Researcher: The target is an HxlR family DNA-binding transcriptional regulator from Actinoplanes campanulatus: MATDILRRVGEKWSVLLLAVLQHGPRSFNQLDRTVEGLSRRILTRTLRALEGDGLISRRPAGDRMEYALTDLGRSLLPLIVAIGEWAFEHAPQIEAARQRGGVR

The starting design is a 90-residue minibinder: DDDDDDDEEEEEIREFLLLLAFAVFANKMPGIVKALKKKPGKKDEILEFVRKMMKKFMKDFEKRFGLADDETLDELESFFENYIELILNQ

A model of the two together, with the target as the first chain:
């Protein structure tokens, strides 16, 4: 259970879709245009997984469906950001340690 | 022979790169949006600034970690440009 969420946040498109949705609901076509390197089939699968985890919700908006962050998804996104900032700040120290341990 | 081992390693590197890029720009996005909406006549200048920041970040990341191919870097640039335009148009 906790492992599944950690796997989700390590997926490139999952994190990017959560980031897009932090600024408000988006239709499928709006999301598709934003992540234009991702096929529509993969986009659909990713959105279903995020919905199944309770991180986003899907709802009608006119003649289309919109996706939005849930409270759970909104609480997770800052934690992902914090991990990224920590990794970027400490990458030189981590890399130096790996060179000493991995050389030879 | 039609194994996907190289694809898994590339995906891990891309996801790490995207998490780092996302963290940096997501932390700055509220300030950028606020500045853009406050002064609409400066939209092109702010977009150019964000583009330069992103290119510098990707170059600095590449030097430190020796990592992403040009295609991955282009995807990240395209994503963030589309993301900024999406935010500006709401």

Where does it sit?

Modeller: Binder helix 1 lies against target Lys12, Val15, Val81 and Gly84, and helix 2 covers Phe88 and Ala91. Helix 3 meets target Lys12, Leu16, Val20, His23 and Thr34. All structures and binding outcomes here are computed predictions, not experimental measurements.

Researcher: Binder Glu15 rests against target Lys12, and binder Ile87 against His23. What does E15Q/I87L do?

Modeller: Predicted binding is about the same, so the starting design stays. The variant has no reliable pose from which to read contacts.

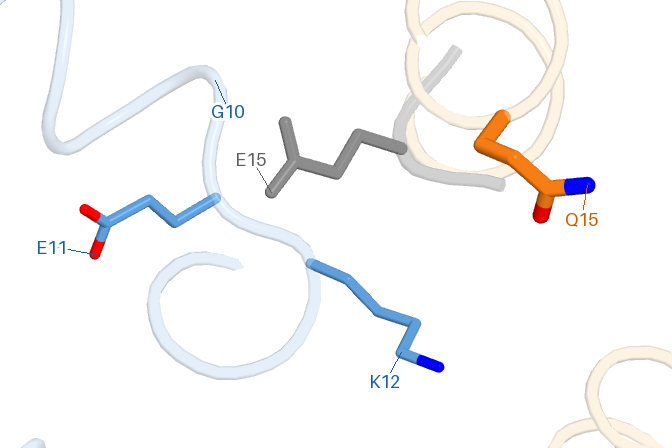
E15Q overlaid on the earlier pose, with the old side chain gray, the new one orange, and target Gly10, Glu11 and Lys12 blue. These views use one predicted model apiece and draw its polar contacts as dashes; the discussion ignores those that don't recur across predictions.

Researcher: And F22D/Q90R? Binder Phe22 grazes target Leu16, while Gln90 hydrogen-bonds to target Arg26.

Modeller: This variant is predicted to bind worse, and its placement is uncertain. A carboxylate near leucine or an arginine facing another arginine could each be unfavorable.

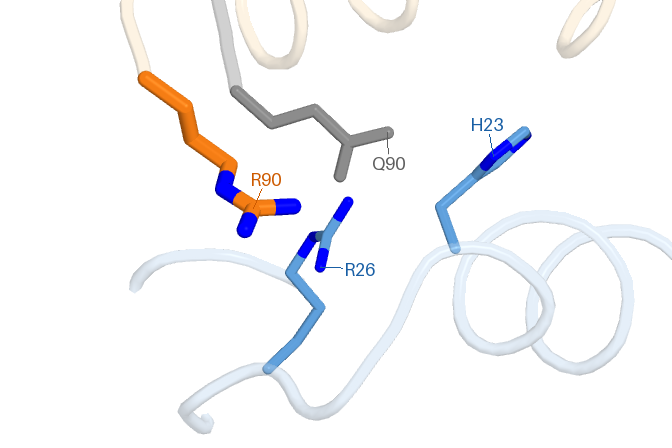
Q90R with target His23 and Arg26.

Researcher: Binder Arg64 only brushes target Phe88 and Pro92. What about R64E?

Modeller: It makes little predicted difference. The glutamate lies against target Ala91 and Pro92, suggesting that this position tolerates either charge.

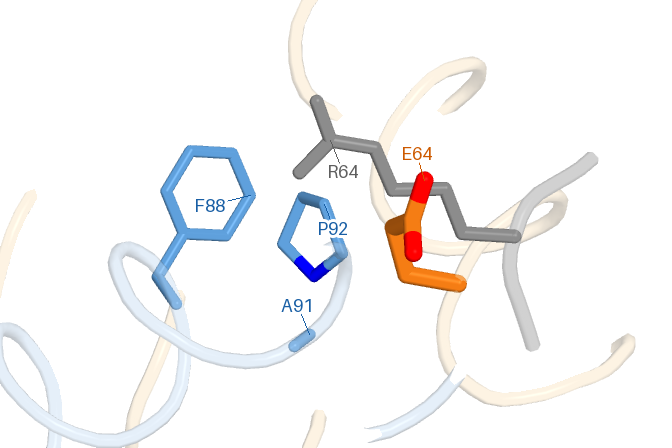
R64E beside target Phe88, Ala91 and Pro92.

Researcher: What does L20F do, where the binder's leucine sits on target Gly84?

Modeller: It is predicted to bind better and becomes the best design so far. The ring reaches target Val9, Val15, Ile80 and Ile83, probably filling that hydrophobic patch more fully. Binder Leu76 also gains contact with target Trp13.

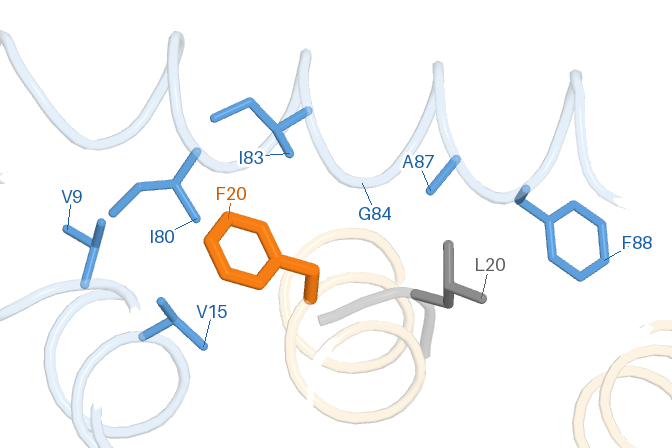
L20F among target Val9, Val15, Ile80, Ile83 and Gly84.

Researcher: Next is L67A/Q90D. Binder Leu67, in a loop, has no consistent target contact, and Gln90 now just grazes target Arg26.

Modeller: Predicted binding holds level, and neither mutation is kept. Asp90 forms a salt bridge with Arg26, perhaps offset by binder Phe20 losing target Val15 and Leu76 losing target Trp13.

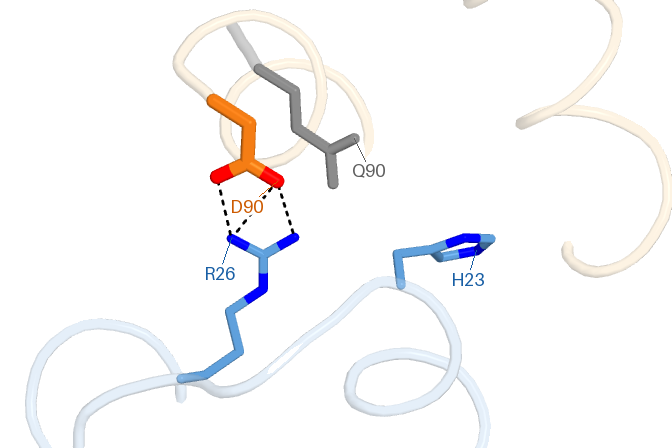
Q90D with target His23 and Arg26.

Researcher: Binder Ile13, in helix 1, also lacks a consistent target contact. How does I13E fare?

Modeller: It is predicted to bind worse, with no dependable pose. Direct contacts do not explain the drop.

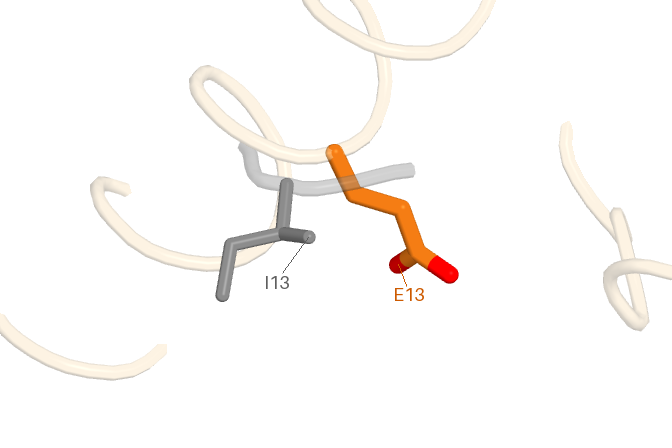
I13E, with no target residue near enough to show.

Researcher: And R64K/N82Q? Binder Arg64 now touches target Phe88 and Ala91 and hydrogen-bonds to the Phe88 backbone. Binder Asn82 touches target Thr34 and bonds to the Arg33 backbone.

Modeller: The pair is predicted to bind far worse and cannot be placed reliably. Backbone hydrogen bonds need precise reach, which either mutation could upset. The earlier tolerance of R64E points toward N82Q, without isolating it.

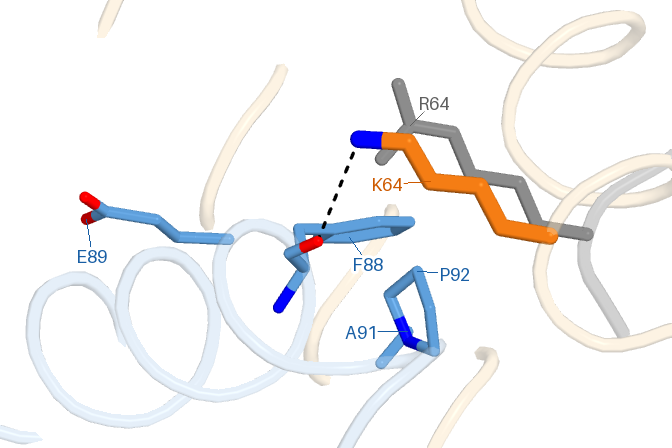
R64K near target Phe88, Glu89, Ala91 and Pro92.

Researcher: What about V24A/L67A? Binder Val24 contacts target Val81, Gly84 and Glu85, while Leu67 still has no regular partner.

Modeller: This one is predicted to bind better, and both mutations carry forward. Ala24 keeps Gly84 and Glu85, and Ala67 stays off the target. Binder Ser78 and Tyr83 gain hydrogen bonds to target Glu36 and Gln22, respectively. Binder Leu19 replaces Phe20 against target Val15, and Leu76 loses target Trp13. A smaller residue 24 may let the helices settle differently, though it is not changed alone.

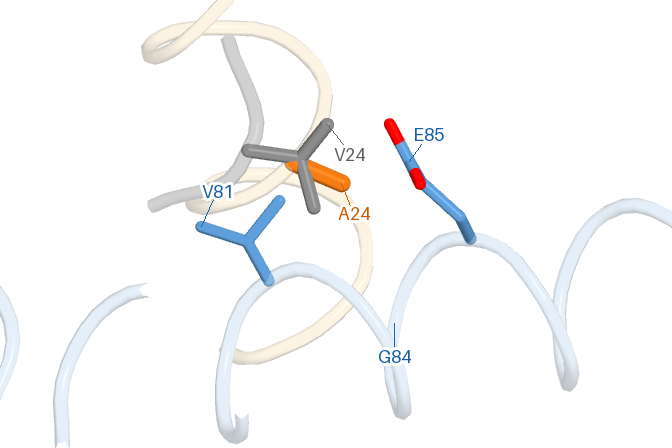
V24A facing target Val81, Gly84 and Glu85.

Researcher: Binder Glu75 forms a salt bridge with target Lys12 and touches Trp13, and Ile87 meets target His23. What happens with E75V/I87L?

Modeller: The prediction hardly moves, so neither is kept. Val75 touches target Trp13 and Gly37, and Leu87 retains His23. A new hydrogen bond from binder Thr72 to Lys12 may compensate for the salt bridge.

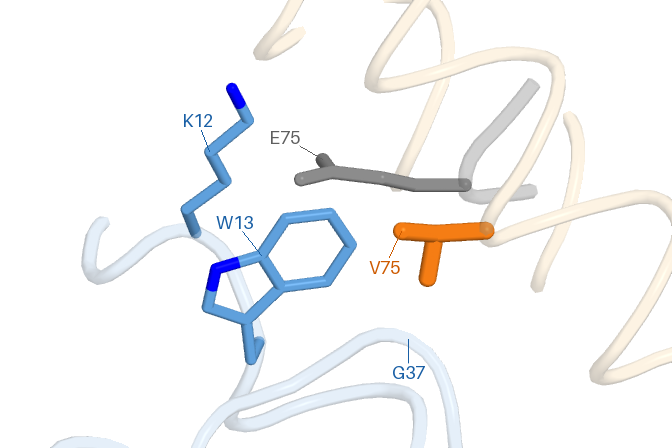
E75V with target Lys12, Trp13 and Gly37.

Researcher: F20M/F22L changes two binder rings: Phe20 on target Val9, Ile80 and Ile83, and Phe22 on target Leu16. What follows?

Modeller: The variant is predicted to bind far worse. Met20 touches target Val15 and Ile80 but misses Val9 and Ile83, and Leu22 scarcely reaches Leu16. Thinner hydrophobic packing is a likely cause, with each mutation's share unknown.

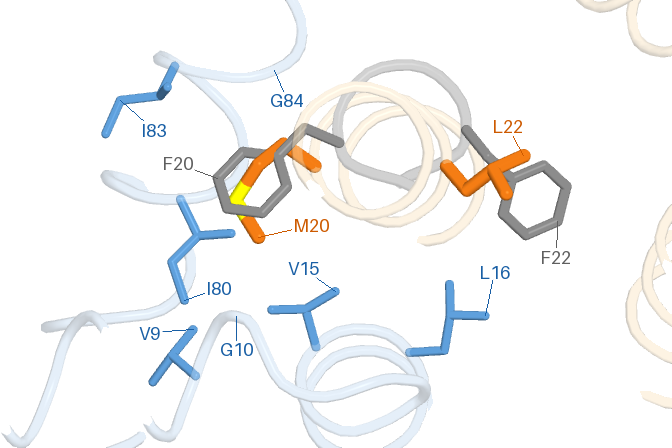
F20M/F22L among target Val9, Val15, Leu16, Ile80 and Ile83.

Researcher: Binder Ser78 hydrogen-bonds to target Glu36. What about S78N?

Modeller: Expected binding is essentially unchanged. Asn78 makes no lasting target contact, so that bond seems to contribute little.

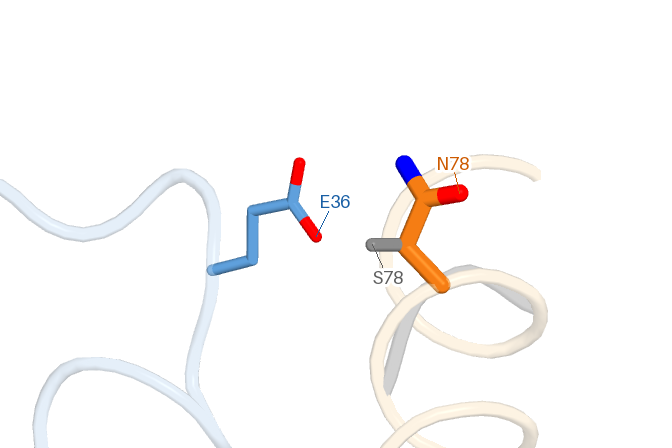
S78N beside target Glu36.

Researcher: And L19W/A21S? Binder Leu19 lies against target Lys12, Val15 and Leu16, and Ala21 against target Phe88.

Modeller: They are predicted to bind about as well, and are not adopted. Trp19 trades Val15 for target Trp13, while Ser21 keeps Phe88. Elsewhere, gains such as a hydrogen bond from binder Asn27 to target Gln22 may balance Ile87 losing target His23.

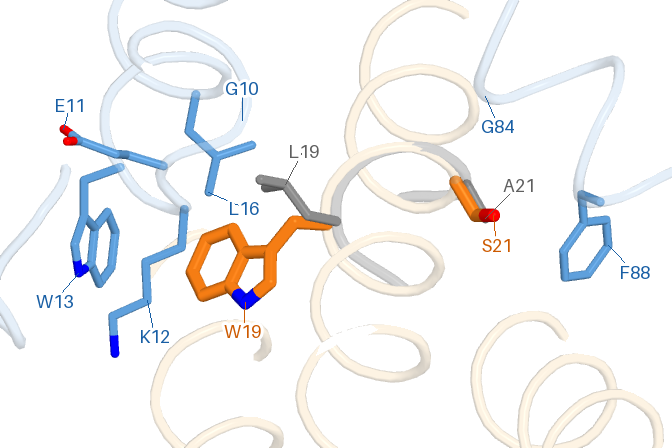
L19W/A21S with target Lys12, Trp13, Leu16 and Phe88.

Researcher: What of F20L/R64K? Binder Phe20 still covers target Val9, Ile80 and Ile83, and Arg64 touches target Phe88 and bonds to its backbone.

Modeller: Predicted binding is similar, so the best design so far stands. Leu20 only skims the patch, and Lys64 touches Phe88 without the bond. These lighter contacts do not explain the tie, and the ring's advantage may depend on the surrounding sequence.

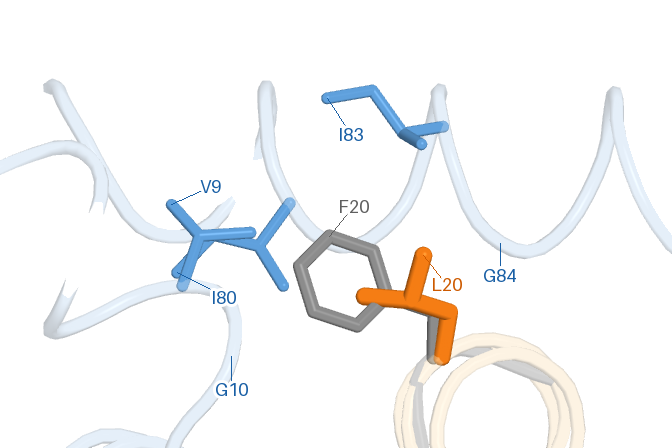
F20L near target Val9, Ile80, Ile83 and Gly84.

Researcher: In binder helix 1, Phe16 sits on target Gly10 and Pro30 on target His23. What does F16L/P30S do?

Modeller: It is predicted to bind far better, making it the best design so far. Binder Leu16 keeps Gly10, while Ser30 only grazes His23. Binder Lys34 now hydrogen-bonds to His23, and Tyr83 packs against target Ala19, although a few contacts, including Ser78's bond, disappear. Removing proline may relax the helix, or leucine may fit better against glycine, but their effects cannot be separated.

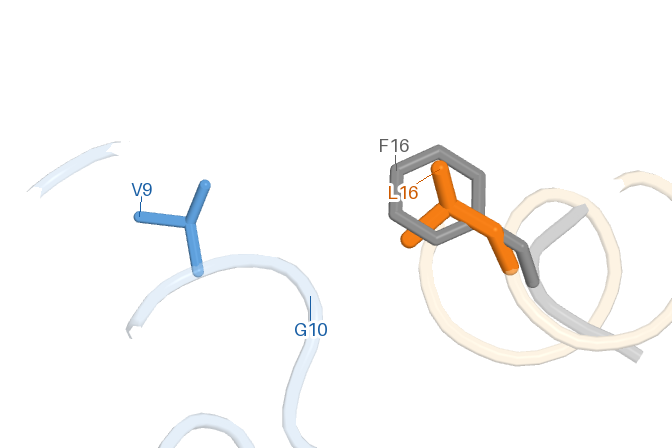
F16L beside target Val9 and Gly10.

Researcher: How does I13E fare in this design, where binder Ile13 still has no regular target partner?

Modeller: This time predicted binding is about even, and isoleucine stays. Glu13 makes no consistent contact either, so the earlier penalty apparently depends on context.

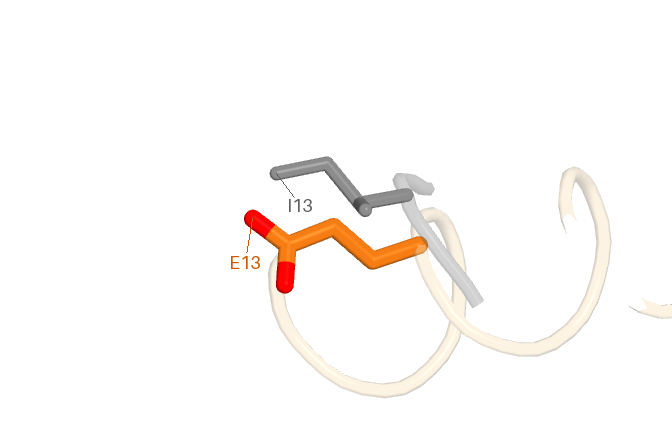
I13E, with no target residue within drawing distance.

Researcher: And L19A/S78N? Binder Leu19 contacts target Lys12 and Val15, and Ser78 now just brushes target Glu36.

Modeller: The pair is predicted to bind worse. Ala19 keeps only Lys12, Asn78 grazes target Glu36 and Gly37, and binder Tyr83 loses target Ala19. Since S78N alone is neutral in an earlier design, shortening residue 19 is the likelier cause.

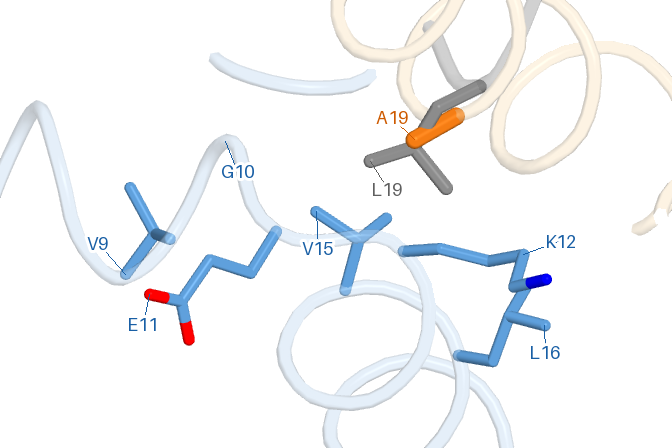
L19A with target Lys12, Val15 and Leu16.

Researcher: Binder Leu16 touches target Gly10, and Phe79 nestles among target Leu16, Val20, Thr34 and Val35. What about L16N/F79M?

Modeller: It is predicted to bind far worse, with no trustworthy pose. Asparagine is polar and a poor helix former, and methionine lacks the ring's broad face, so either could be responsible.

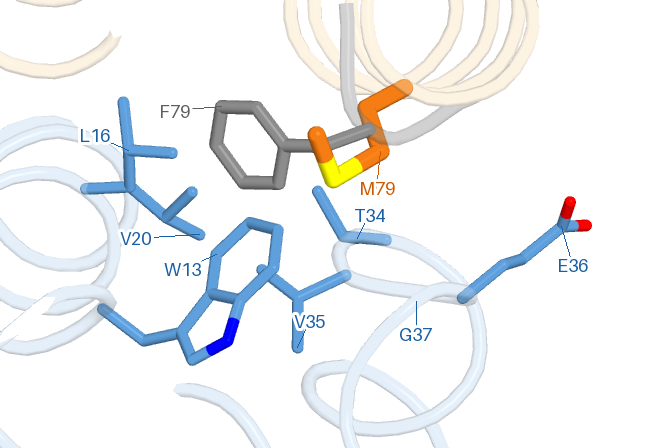
F79M among target Leu16, Val20, Thr34 and Val35.

Researcher: What does L19F do, replacing the binder leucine on target Lys12 and Val15?

Modeller: The variant is predicted to bind worse. Phe19 touches target Lys12, Trp13 and Leu16, while binder Glu15 takes over the Lys12 salt bridge from Glu75, and Tyr83 loses target Ala19. That rearrangement may be the cost. Bulk alone is an unlikely explanation, since tryptophan is tolerated earlier alongside A21S.

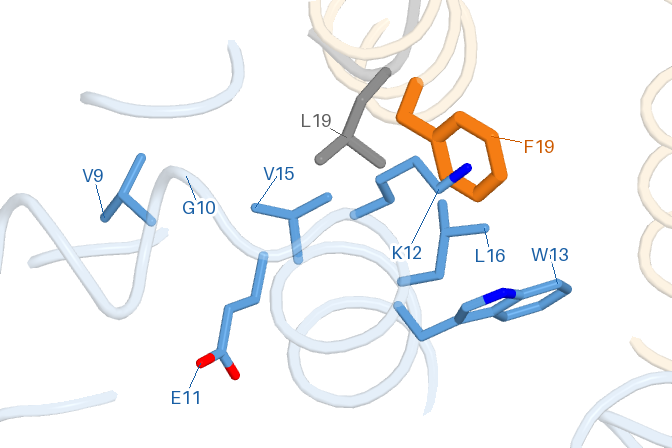
L19F with target Lys12, Trp13, Val15 and Leu16.

Researcher: Which design is best overall?

Modeller: The one carrying F16L/L20F/V24A/P30S/L67A, predicted to bind far better than the start: DDDDDDDEEEEEIRELLLLFAFAAFANKMSGIVKALKKKPGKKDEILEFVRKMMKKFMKDFEKRFGAADDETLDELESFFENYIELILNQ

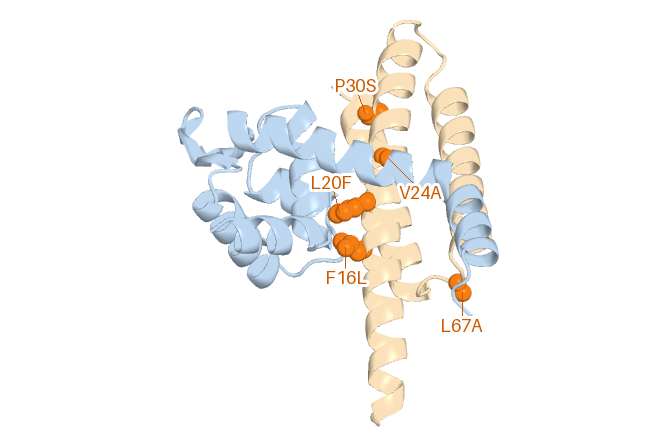
The final complex, with the target pale blue, the binder pale orange, and side chains that differ from the start as orange spheres.

Researcher: What does this target want from a binder?

Modeller: The predictions favor hydrophobic packing from helix 1: leucines at binder positions 16 and 19, Phe20 against target Val9, Ile80 and Ile83, and Phe22 on target Leu16. Leucine can serve at 20 in some contexts. Small Ala24 and Ser30 in place of proline each belong to a favorable pair.

Binder Phe57, Phe61 and Phe65, never varied, cover target Phe88. On helix 3, Phe79 fills the patch around target Val20, Asn82 bonds to the target backbone at Arg33 and Thr34, and Tyr83 bonds to target Gln22 and His23.

Changes at binder positions 64, 75 and 78 can be tolerated. The predictions argue against phenylalanine at 19 and, on evidence from paired mutations, against alanine there, asparagine at 16, methionine at 20, glutamine at 82, and removing the rings at 22 or 79.